The target is a GNAT family N-acetyltransferase from Latilactobacillus.

Target sequence: MFIETANLTDIGALTTLYQALTTEMHAFQPTNYQEKSSPDFFTWKMMVEDKRQTVYITRNQDQITSFCHVTTAQTSPSNLFISHQFAYVTALYVHPDYRRQGLATVLLVQARTWQSKKQLAFLELTVLGNNQSALQLYQKLGFVTQNQTLRQI

Starting antibody Fv, numbered sequentially along each chain: VH: EVQLLESGGGLVQPGGSLRLSCAASGFTFSKYFMSWVRQAPGKGLEWVSSISRSGDLTYYADSVKGRFTISRDNSKNTLYLQMNSLRAEDTAVYYCARLVPDSGTVYYYMDVWGQGTTVTVSS VL: QAVLTQPASLSASPGASASLTCTLRSGINVGDSYIYWYQQKPGSPPQYLLRYKSDSNKQQGSGVPSRFSGSKDASANAGILLISGLQSEDEADYYCMIWDDQRIVFGGGTKLTVL

In silico complex, binder last:
């Protein structure tokens, strides 16, 4: 399958998919995520147009079937850390009807290409602790756990 | 009346360069992925390269990656293939093809092809 | 190992049927594959014929006669183009095509001769 870079005319369809993503994240962690939430238009415009970030999509005619938002991030300025500029995947979603066709893999490979093209140190993401399916996919793609956040109940 | 017309083929020496063009008419060019497919004399079809509707993303066969560059100018309804470091095995008829979505899938097929332009790489 | 293997030639009589095979290499399951077929007559560019995934998931190219159809042989890991009621104009080269990740892959082609 081929991927595209999103443009402003895609924002309506992207909003619908993002709302589906946040609804799923809410189902995993109801205390942390709002359901049916999405960036506003100005935030989408920045995600699509700002050269320090991009949105990759797959499409079937007018239907967006998956998306991935990747942005430039900076290591905390504390003198405890080696300073890096790196690529960070903030959102990745595949429409349920198009799952298990390798769409998440091709979007993540493209994010890795974007990271290399921007000369960024590495590609990083966060996975929800109880989302074992996503964790297995990322491990298969060569992601290695860097840290874990633990909350006392 | 959807038409694709290739041009820019010719005789070139090994290591040389050549730029192919494909003029599109009868459809909204900017709404379609486009491809180059080649066919060596007496041989089968070989996919060479494809490009997204905006031109922002490009895809290449391993045999041409790093040597060929696909591009498009949507204001001129024209697809291009810049071929550098040409080799004898690049000798072929080069077709321009329009990709259309296969409904209900994530894939495409080539519904309209040009007549082809001949590239000969020979000393 | 080639991704797609097609026999180089096949002959059949007018009015008969021809089955053109497209064998996928080990590691690619034909059951999961969307198999596209193209026809090419001498001196002409290829033309799209049809795509077959399953009997409930297939697509015929515009203007392509219904005597052209797709199927699969799972035991041979092969896609099949069936041409029934063969006519002299069906004499052509036939190519199968699949998507392999972000690559388009053609078979080597089969020359069909109608005797």
């Amino acid at each position: 399958m081929f991927i595209e870079t999103a443009n402003l005319t895609d924002i309506g369809a992207l909003t619908t998919l993002y709302q589906a993503l946040t609804t799923e994240m809410h189902a995993f962690q109801p205390t942390n995520y709002q359901e049916k939430s999405s960036p506003d238009f100005f935030t989408w415009k920045m995600m699509v147009e700002d050269k320090r970030q991009t949105v990759y999509i797959t499409r079937n005619q007018d239907q967006i079937t998956s998306f991935c938002h990747v942005t430039t991030a900076q290591t905390s300025p504390s003198n405890l850390f080696i300073s890096h500029q790196f690529a960070y995947v903030t959102a990745l979603y595949v429409h349920p009807d198009y799952r298990r066709q390798g769409l998440a893999t091709v979007l993540l490979v493209q994010a890795r290409t974007w990271q290399s093209k921007k000369q960024l140190a590495f590609l990083e993401l966060t996975v929800l602790g109880n989302n074992q399916s996503a964790l297995q996919l990322y491990q298969k793609l060569g992601f290695v756990t860097q840290n874990q956040t633990l909350r006392q109940i | 009346e959807v038409q694709l017309l290739e041009s820019g083929g010719g005789l070139v020496q090994p290591g040389g360069s050549l730029r192919l063009s494909c003029a599109a008419s009868g459809f909204t060019f900017s709404k379609y992925f486009m491809s180059w497919v080649r066919q060596a004399p007496g041989k089968g079809l070989e996919w060479v390269s494809s490009i997204s509707r905006s031109g922002d993303l490009t895809y290449y066969a391993d045999s041409v990656k790093g040597r060929f560059t696909i591009s498009r100018d949507n204001s001129k309804n024209t697809l291009y293939l810049q071929m550098n470091s040409l080799r004898a095995e690049d000798t072929a008829v080069y077709y321009c093809a329009r990709l259309v979505p296969d409904s209900g899938t994530v894939y495409y097929y080539m519904d309209v092809w040009g007549q082809g332009t001949t590239v000969t790489v020979s000393s | 190992q080639a991704v797609l293997t097609q026999p180089a030639s096949l002959s059949a009589s007018p009015g008969a049927s021809a089955s053109l095979t497209c064998t996928l290499r080990s590691g690619i399951n034909v059951g999961d594959s969307y198999i596209y077929w193209y026809q090419q007559k001498p001196g002409s560019p290829p033309q799209y014929l049809l795509r077959y995934k399953s009997d409930s998931n297939k697509q015929q190219g515009s203007g392509v006669p219904s005597r052209f159809s797709g199927s699969k042989d799972a035991s041979a890991n092969a896609g099949i183009l069936l041409i029934s009621g063969l006519q002299s104009e069906d004499e052509a080269d036939y190519y199968c095509m699949i998507w392999d990740d972000q690559r388009i892959v053609f078979g080597g082609g089969t020359k069909l001769t109608v005797l």

Every structure and every effect on binding described here comes from computation, not from experiment.

## Round 1: VL W99Y

Problem: VL W99, in CDR-L3, rests against M1 and F2 at the target's N-terminus. What happens when it becomes tyrosine?

Solution: The replacement is expected to enhance affinity, and this becomes the best design so far. In this model the tyrosine touches only target F2. A smaller aromatic ring may fit more comfortably there, though the contacts alone do not explain the gain.

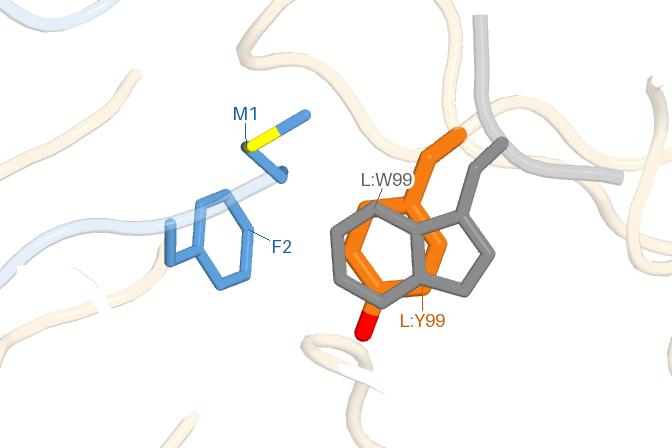
VL W99Y beside target M1 and F2, with the old side chain in gray, the new one in orange and target residues in blue. Dashes in these pictures mark polar contacts in a single prediction; only those that persist from model to model count as bonds in the text.

## Round 2: VH L57G

Problem: VH L57, in CDR-H2, lies against target I3, E4 and Y56. How does the design fare with glycine there?

Solution: It scores far below the best design so far, so leucine stays. The complex cannot be modelled with confidence. Glycine probably removes useful nonpolar contact and may also loosen the loop.

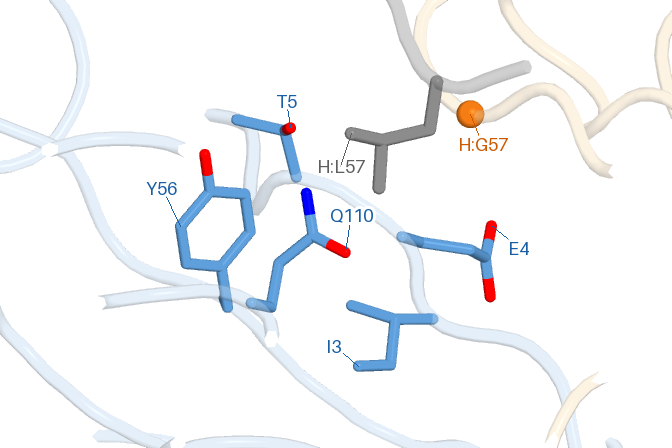
VH L57G with target I3, E4, T5, Y56 and Q110.

## Round 3: VH D56Q

Problem: VH D56, also in CDR-H2, only grazes target T5. What does a longer, uncharged glutamine do?

Solution: Predicted affinity is about the same, and the replacement is not kept. Glutamine leans on target T5 and forms a hydrogen bond with it. That bond may merely take the place of one to water, leaving little net benefit.

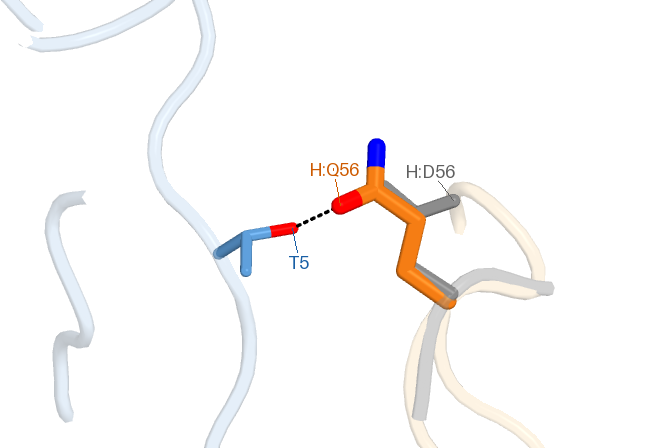
VH D56Q next to target T5.

## Round 4: VH L57V + VH Y108L

Problem: VH L57 contacts target I3, E4 and Y56, while VH Y108 in CDR-H3 brushes target F2 and E4. What if they shrink to valine and leucine, respectively?

Solution: The pair scores above the best design so far, and both are carried forward. Valine still meets target E4 and Y56, and leucine lightly touches target F2. Nearby, VH F33 gains contact with target I3, and VH S52 with target E4. Smaller hydrophobic side chains may let these neighbors settle closer, but neither replacement can be credited alone.

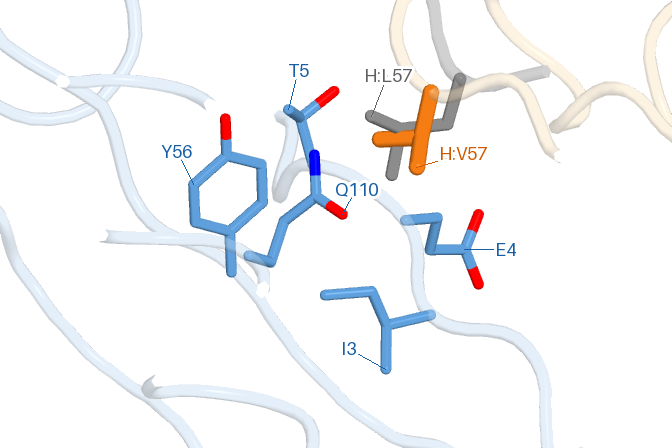
VH L57V with target I3, E4, T5, Y56 and Q110.

## Round 5: VH S52L

Problem: VH S52, in CDR-H2, now sits against target E4. What is the effect of leucine here?

Solution: A large reduction in affinity is expected, and serine remains. No reliable binding arrangement emerges. Leucine may be too bulky for the space, and it makes a poor neighbor for a charged carboxylate.

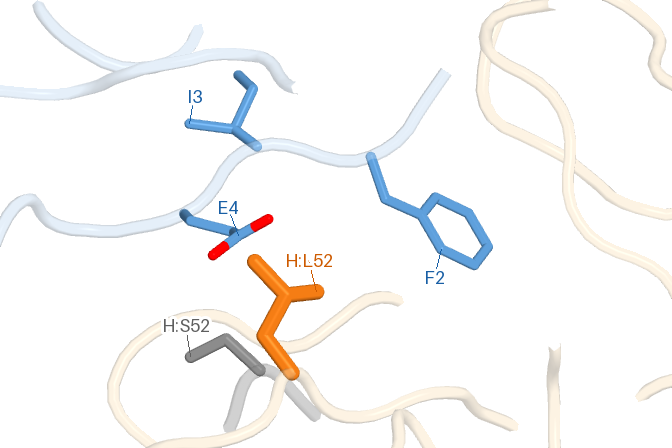
VH S52L near target F2, I3 and E4.

## Round 6: VH F33I + VH Y59A

Problem: VH F33, in CDR-H1, spans target F2, I3 and E4. VH Y59, in CDR-H2, touches target F2 and hydrogen-bonds to the backbone of target I3. What follows when they become isoleucine and alanine?

Solution: The design scores far below the best so far and is dropped. Its placement on the target is uncertain. Losing both rings plausibly strips support from the target's N-terminal segment, although the share due to each is unknown.

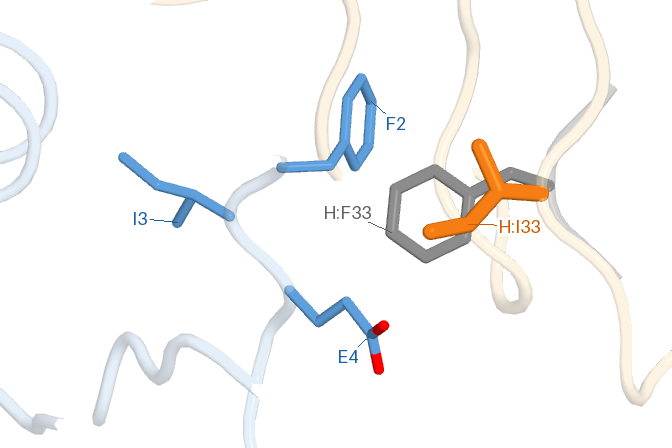
VH F33I with target F2, I3 and E4.

## Round 7: VH F33V + VH S103N

Problem: VH F33 covers target F2 through E4, and VH S103 in CDR-H3 hydrogen-bonds to target Q61. How do valine and asparagine compare in their places?

Solution: Together they are expected to reduce affinity sharply, and neither is kept. The model is too uncertain to assign new contacts. This round and the last both swap VH F33 for a branched aliphatic residue, which suggests that its flat ring matters, but neither tests that alone.

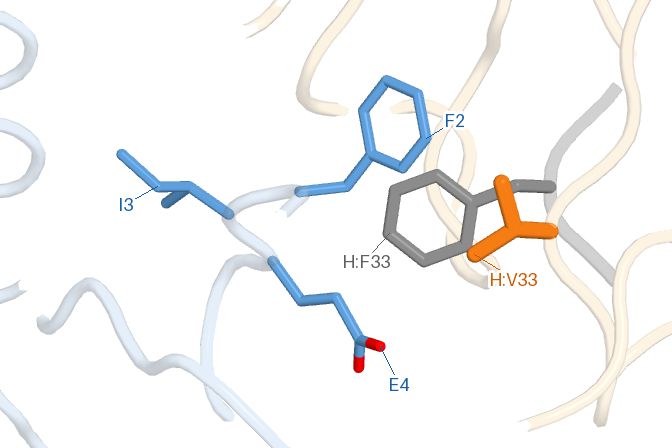
VH F33V with target F2, I3 and E4.

## Round 8: VH V106H

Problem: VH V106, in CDR-H3, nestles among target M1, T65, Y98 and L103. What does a larger, more polar histidine do here?

Solution: It scores above the best design so far and is adopted. Histidine keeps those contacts, reaches target T58, R59 and N60, and hydrogen-bonds to target T65. Its ring seems to fill the site more fully while offering a polar partner, apparently outweighing the lost hydrogen bond between VH S103 and target Q61.

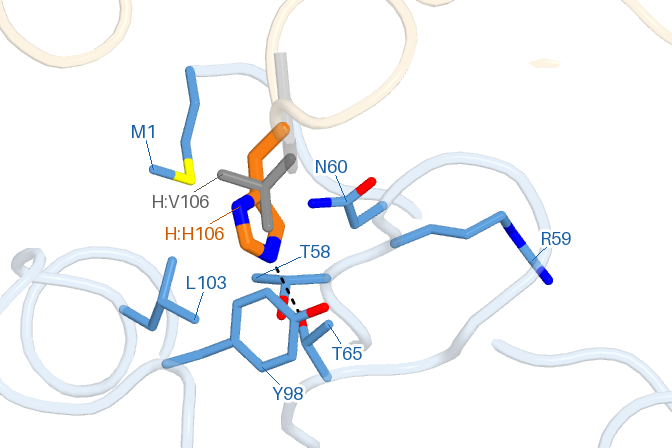
VH V106H among target M1, T58, R59, N60, T65, Y98 and L103.

## Round 9: VH T105S + VH L108I

Problem: In CDR-H3, VH T105 skims target R59, N60 and Q61, and VH L108 now rests on target F2. What comes of conservative changes to serine and isoleucine?

Solution: Predicted affinity falls steeply, so the pair is discarded. Serine grazes only target N60, and isoleucine still meets target F2. Elsewhere, VH L99 loses target F2, VH H106 loses target T58, and the backbone of VH G104 loses its hydrogen bond to target N60. One or both replacements may have shifted the whole loop.

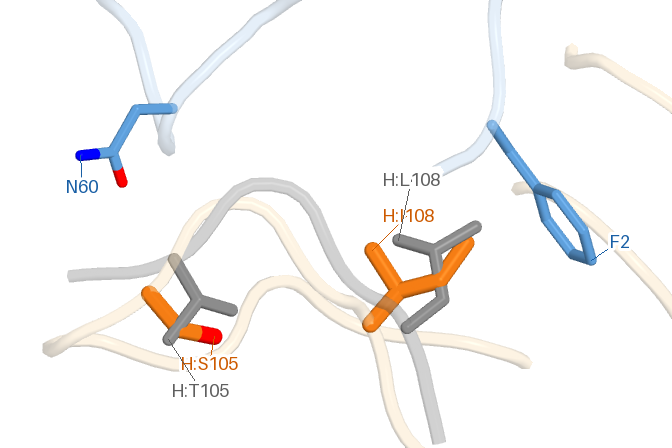
VH T105S + VH L108I with target F2 and N60.

## Round 10: VH S50T + VH L108F

Problem: VH S50, in CDR-H2, and VH L108 both contact target F2. What if they grow to threonine and phenylalanine?

Solution: The result is about level with the best design so far, which stays in place. Both new residues touch target F2, while VL Y99 loses a contact it had picked up with target M1. There appears to be room for the added bulk, but no net reward.

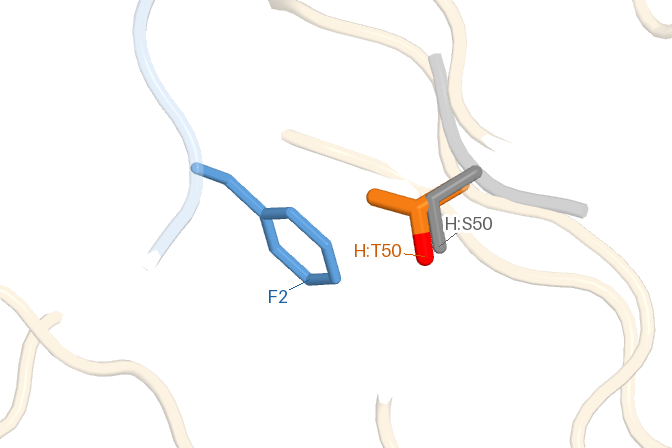
VH S50T beside target F2.

## Round 11: VH H106G

Problem: VH H106 touches target M1, T58, R59, N60, Y98 and L103 and hydrogen-bonds to target T65. How does glycine fare in its place?

Solution: It is expected to reduce affinity greatly, and histidine is retained. Glycine makes only faint contact with target R59 and N60. Framework residue VH W47 also loses target F2, and VL Y99 loses target M1. Taken with the valine comparison, this suggests that filling the site helps anchor the wider interface.

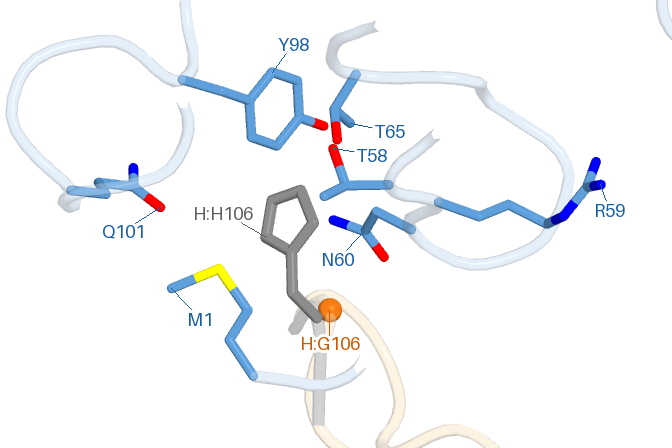
VH H106G among target M1, T58, R59, N60, T65, Y98 and Q101.

## Round 12: VH M110F

Problem: VH M110, in CDR-H3, has no consistent contact with the target. Does phenylalanine change anything?

Solution: The design scores about the same, and methionine stays. Phenylalanine does not engage the target either, so this is probably a tolerated hydrophobic swap away from the binding surface.

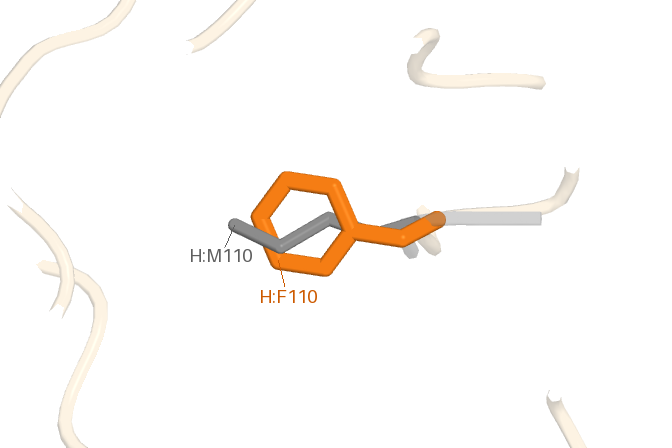
VH M110F, with no target residue near enough to be drawn.

## Round 13: VH D56K + VH Y59N

Problem: VH D56 now touches and hydrogen-bonds to target T5. VH Y59 holds target F2 and the backbone of target I3. What happens with lysine and asparagine, respectively?

Solution: The pair scores below the best design so far and is set aside. Lysine touches target T5 without the hydrogen bond, asparagine makes no lasting contact, and VH W47 loses target F2. Some contacts appear: VH V57 meets target I3, while the VH H106 backbone and VL Q102 hydrogen-bond to the backbones of target F2 and M1, respectively. These seem not to compensate. The missing tyrosine is a plausible cause, though the charge reversal may contribute.

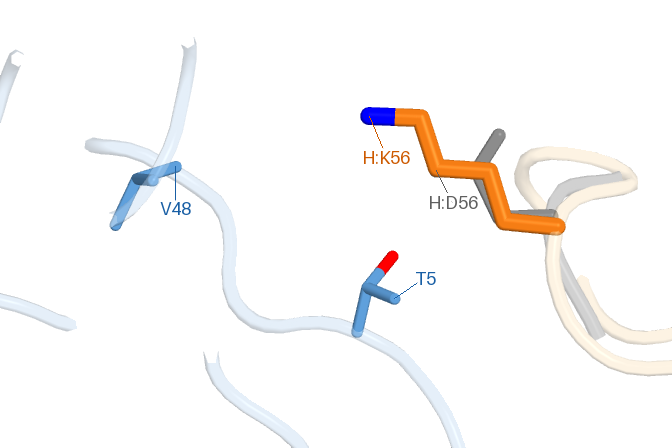
VH D56K with target T5 and V48.

## Round 14: VH G104L + VL I104Y

Problem: The backbone of VH G104, in CDR-H3, hydrogen-bonds to target N60, and VL I104, in CDR-L3, adjoins target F2. What do the larger leucine and tyrosine do?

Solution: Affinity is expected to drop substantially, and both are rejected. Leucine loses that bond and just brushes target Q61, while tyrosine still meets target F2. VH F33, W47 and H106 lose target I3, F2 and T58, respectively. In exchange, VH V57 gains target I3, and the backbones of VH D102 and H106 bond to target Q61 and N60. Bulk at either position may force this less favorable rearrangement.

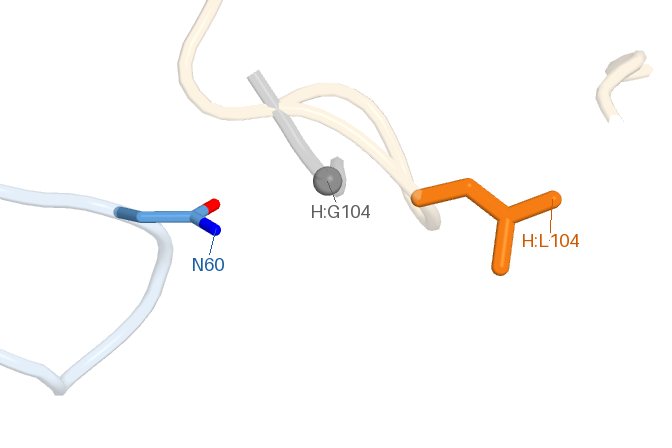
VH G104L near target N60.

## Round 15: VH D56G

Problem: VH D56 lies against target T5 and hydrogen-bonds to it. What if glycine removes the side chain?

Solution: Predicted affinity is essentially unchanged, and aspartate is kept. Glycine scarcely reaches target T5. Since glutamine also made little difference, this contact probably contributes little, which points toward VH Y59N as the main cost in round 13.

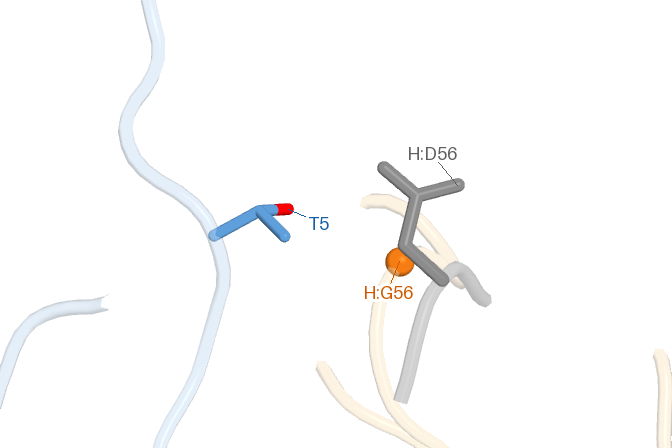
VH D56G next to target T5.

## Round 16: VH S50T

Problem: VH S50 borders target F2. What does threonine do on its own?

Solution: It scores on a par with the best design so far and is not adopted. Threonine maintains the contact, and VH R53 settles against target E4. The extra methyl group seems to fit without adding much.

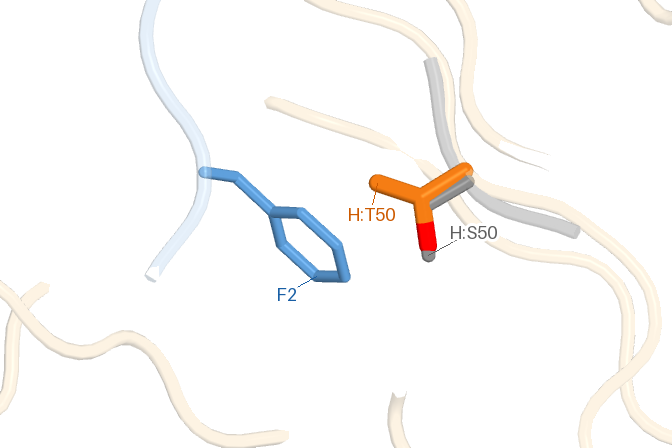
VH S50T beside target F2.

## Round 17: VH S103G

Problem: VH S103 now has only a glancing contact with target Q61. How does glycine compare?

Solution: No appreciable change in affinity is expected, and serine stays. Glycine grazes target Q61 too, suggesting that the serine hydroxyl does little in this design.

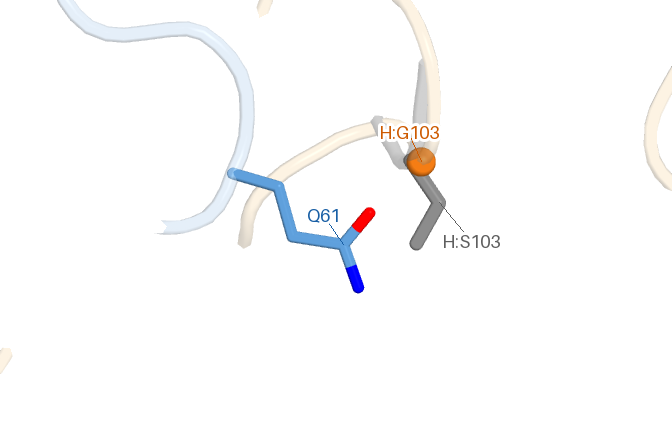
VH S103G near target Q61.

## The final design and what the predictions favor

The best design overall carries VL W99Y + VH L57V + VH Y108L + VH V106H. It scores far above the starting antibody, and its interface is predicted with confidence.

Final sequence: VH: EVQLLESGGGLVQPGGSLRLSCAASGFTFSKYFMSWVRQAPGKGLEWVSSISRSGDVTYYADSVKGRFTISRDNSKNTLYLQMNSLRAEDTAVYYCARLVPDSGTHYLYMDVWGQGTTVTVSS VL: QAVLTQPASLSASPGASASLTCTLRSGINVGDSYIYWYQQKPGSPPQYLLRYKSDSNKQQGSGVPSRFSGSKDASANAGILLISGLQSEDEADYYCMIYDDQRIVFGGGTKLTVL

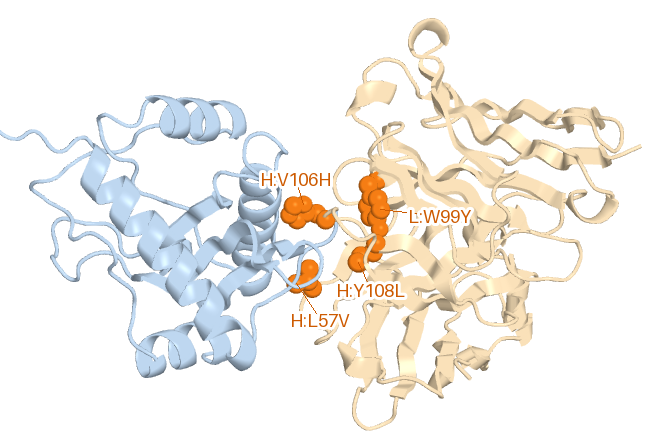
The final complex, with the target in pale blue, the binder in pale orange and side chains that differ from the start as orange spheres.

The predictions favor a binder that wraps the target's N-terminus. Target F2 is the center, surrounded by VH F33, W47, S50, Y59, L99 and L108 and by VL Y99 and I104. Tyrosine is preferred to tryptophan at VL 99. The rings at VH 33 and 59 look worth keeping, though that evidence comes from paired replacements. Hydrogen bonds from VH Y59 and the VL D101 backbone secure the target's backbone at I3 and M1.

Around target E4, which forms a salt bridge with VH R53, the models favor a small serine at VH 52 and a compact hydrophobic residue at VH 57. At VH 106 they favor histidine, which fills the site beside target Y98 and L103 and hydrogen-bonds to target T65.

VH 50, 56, 103 and 110 tolerate the single replacements tried, without gain. The predictions argue against glycine at VH 57 or 106, bulk at VH 52, and changes that disturb the CDR-H3 backbone where VH G104 meets target N60, even when those changes look conservative.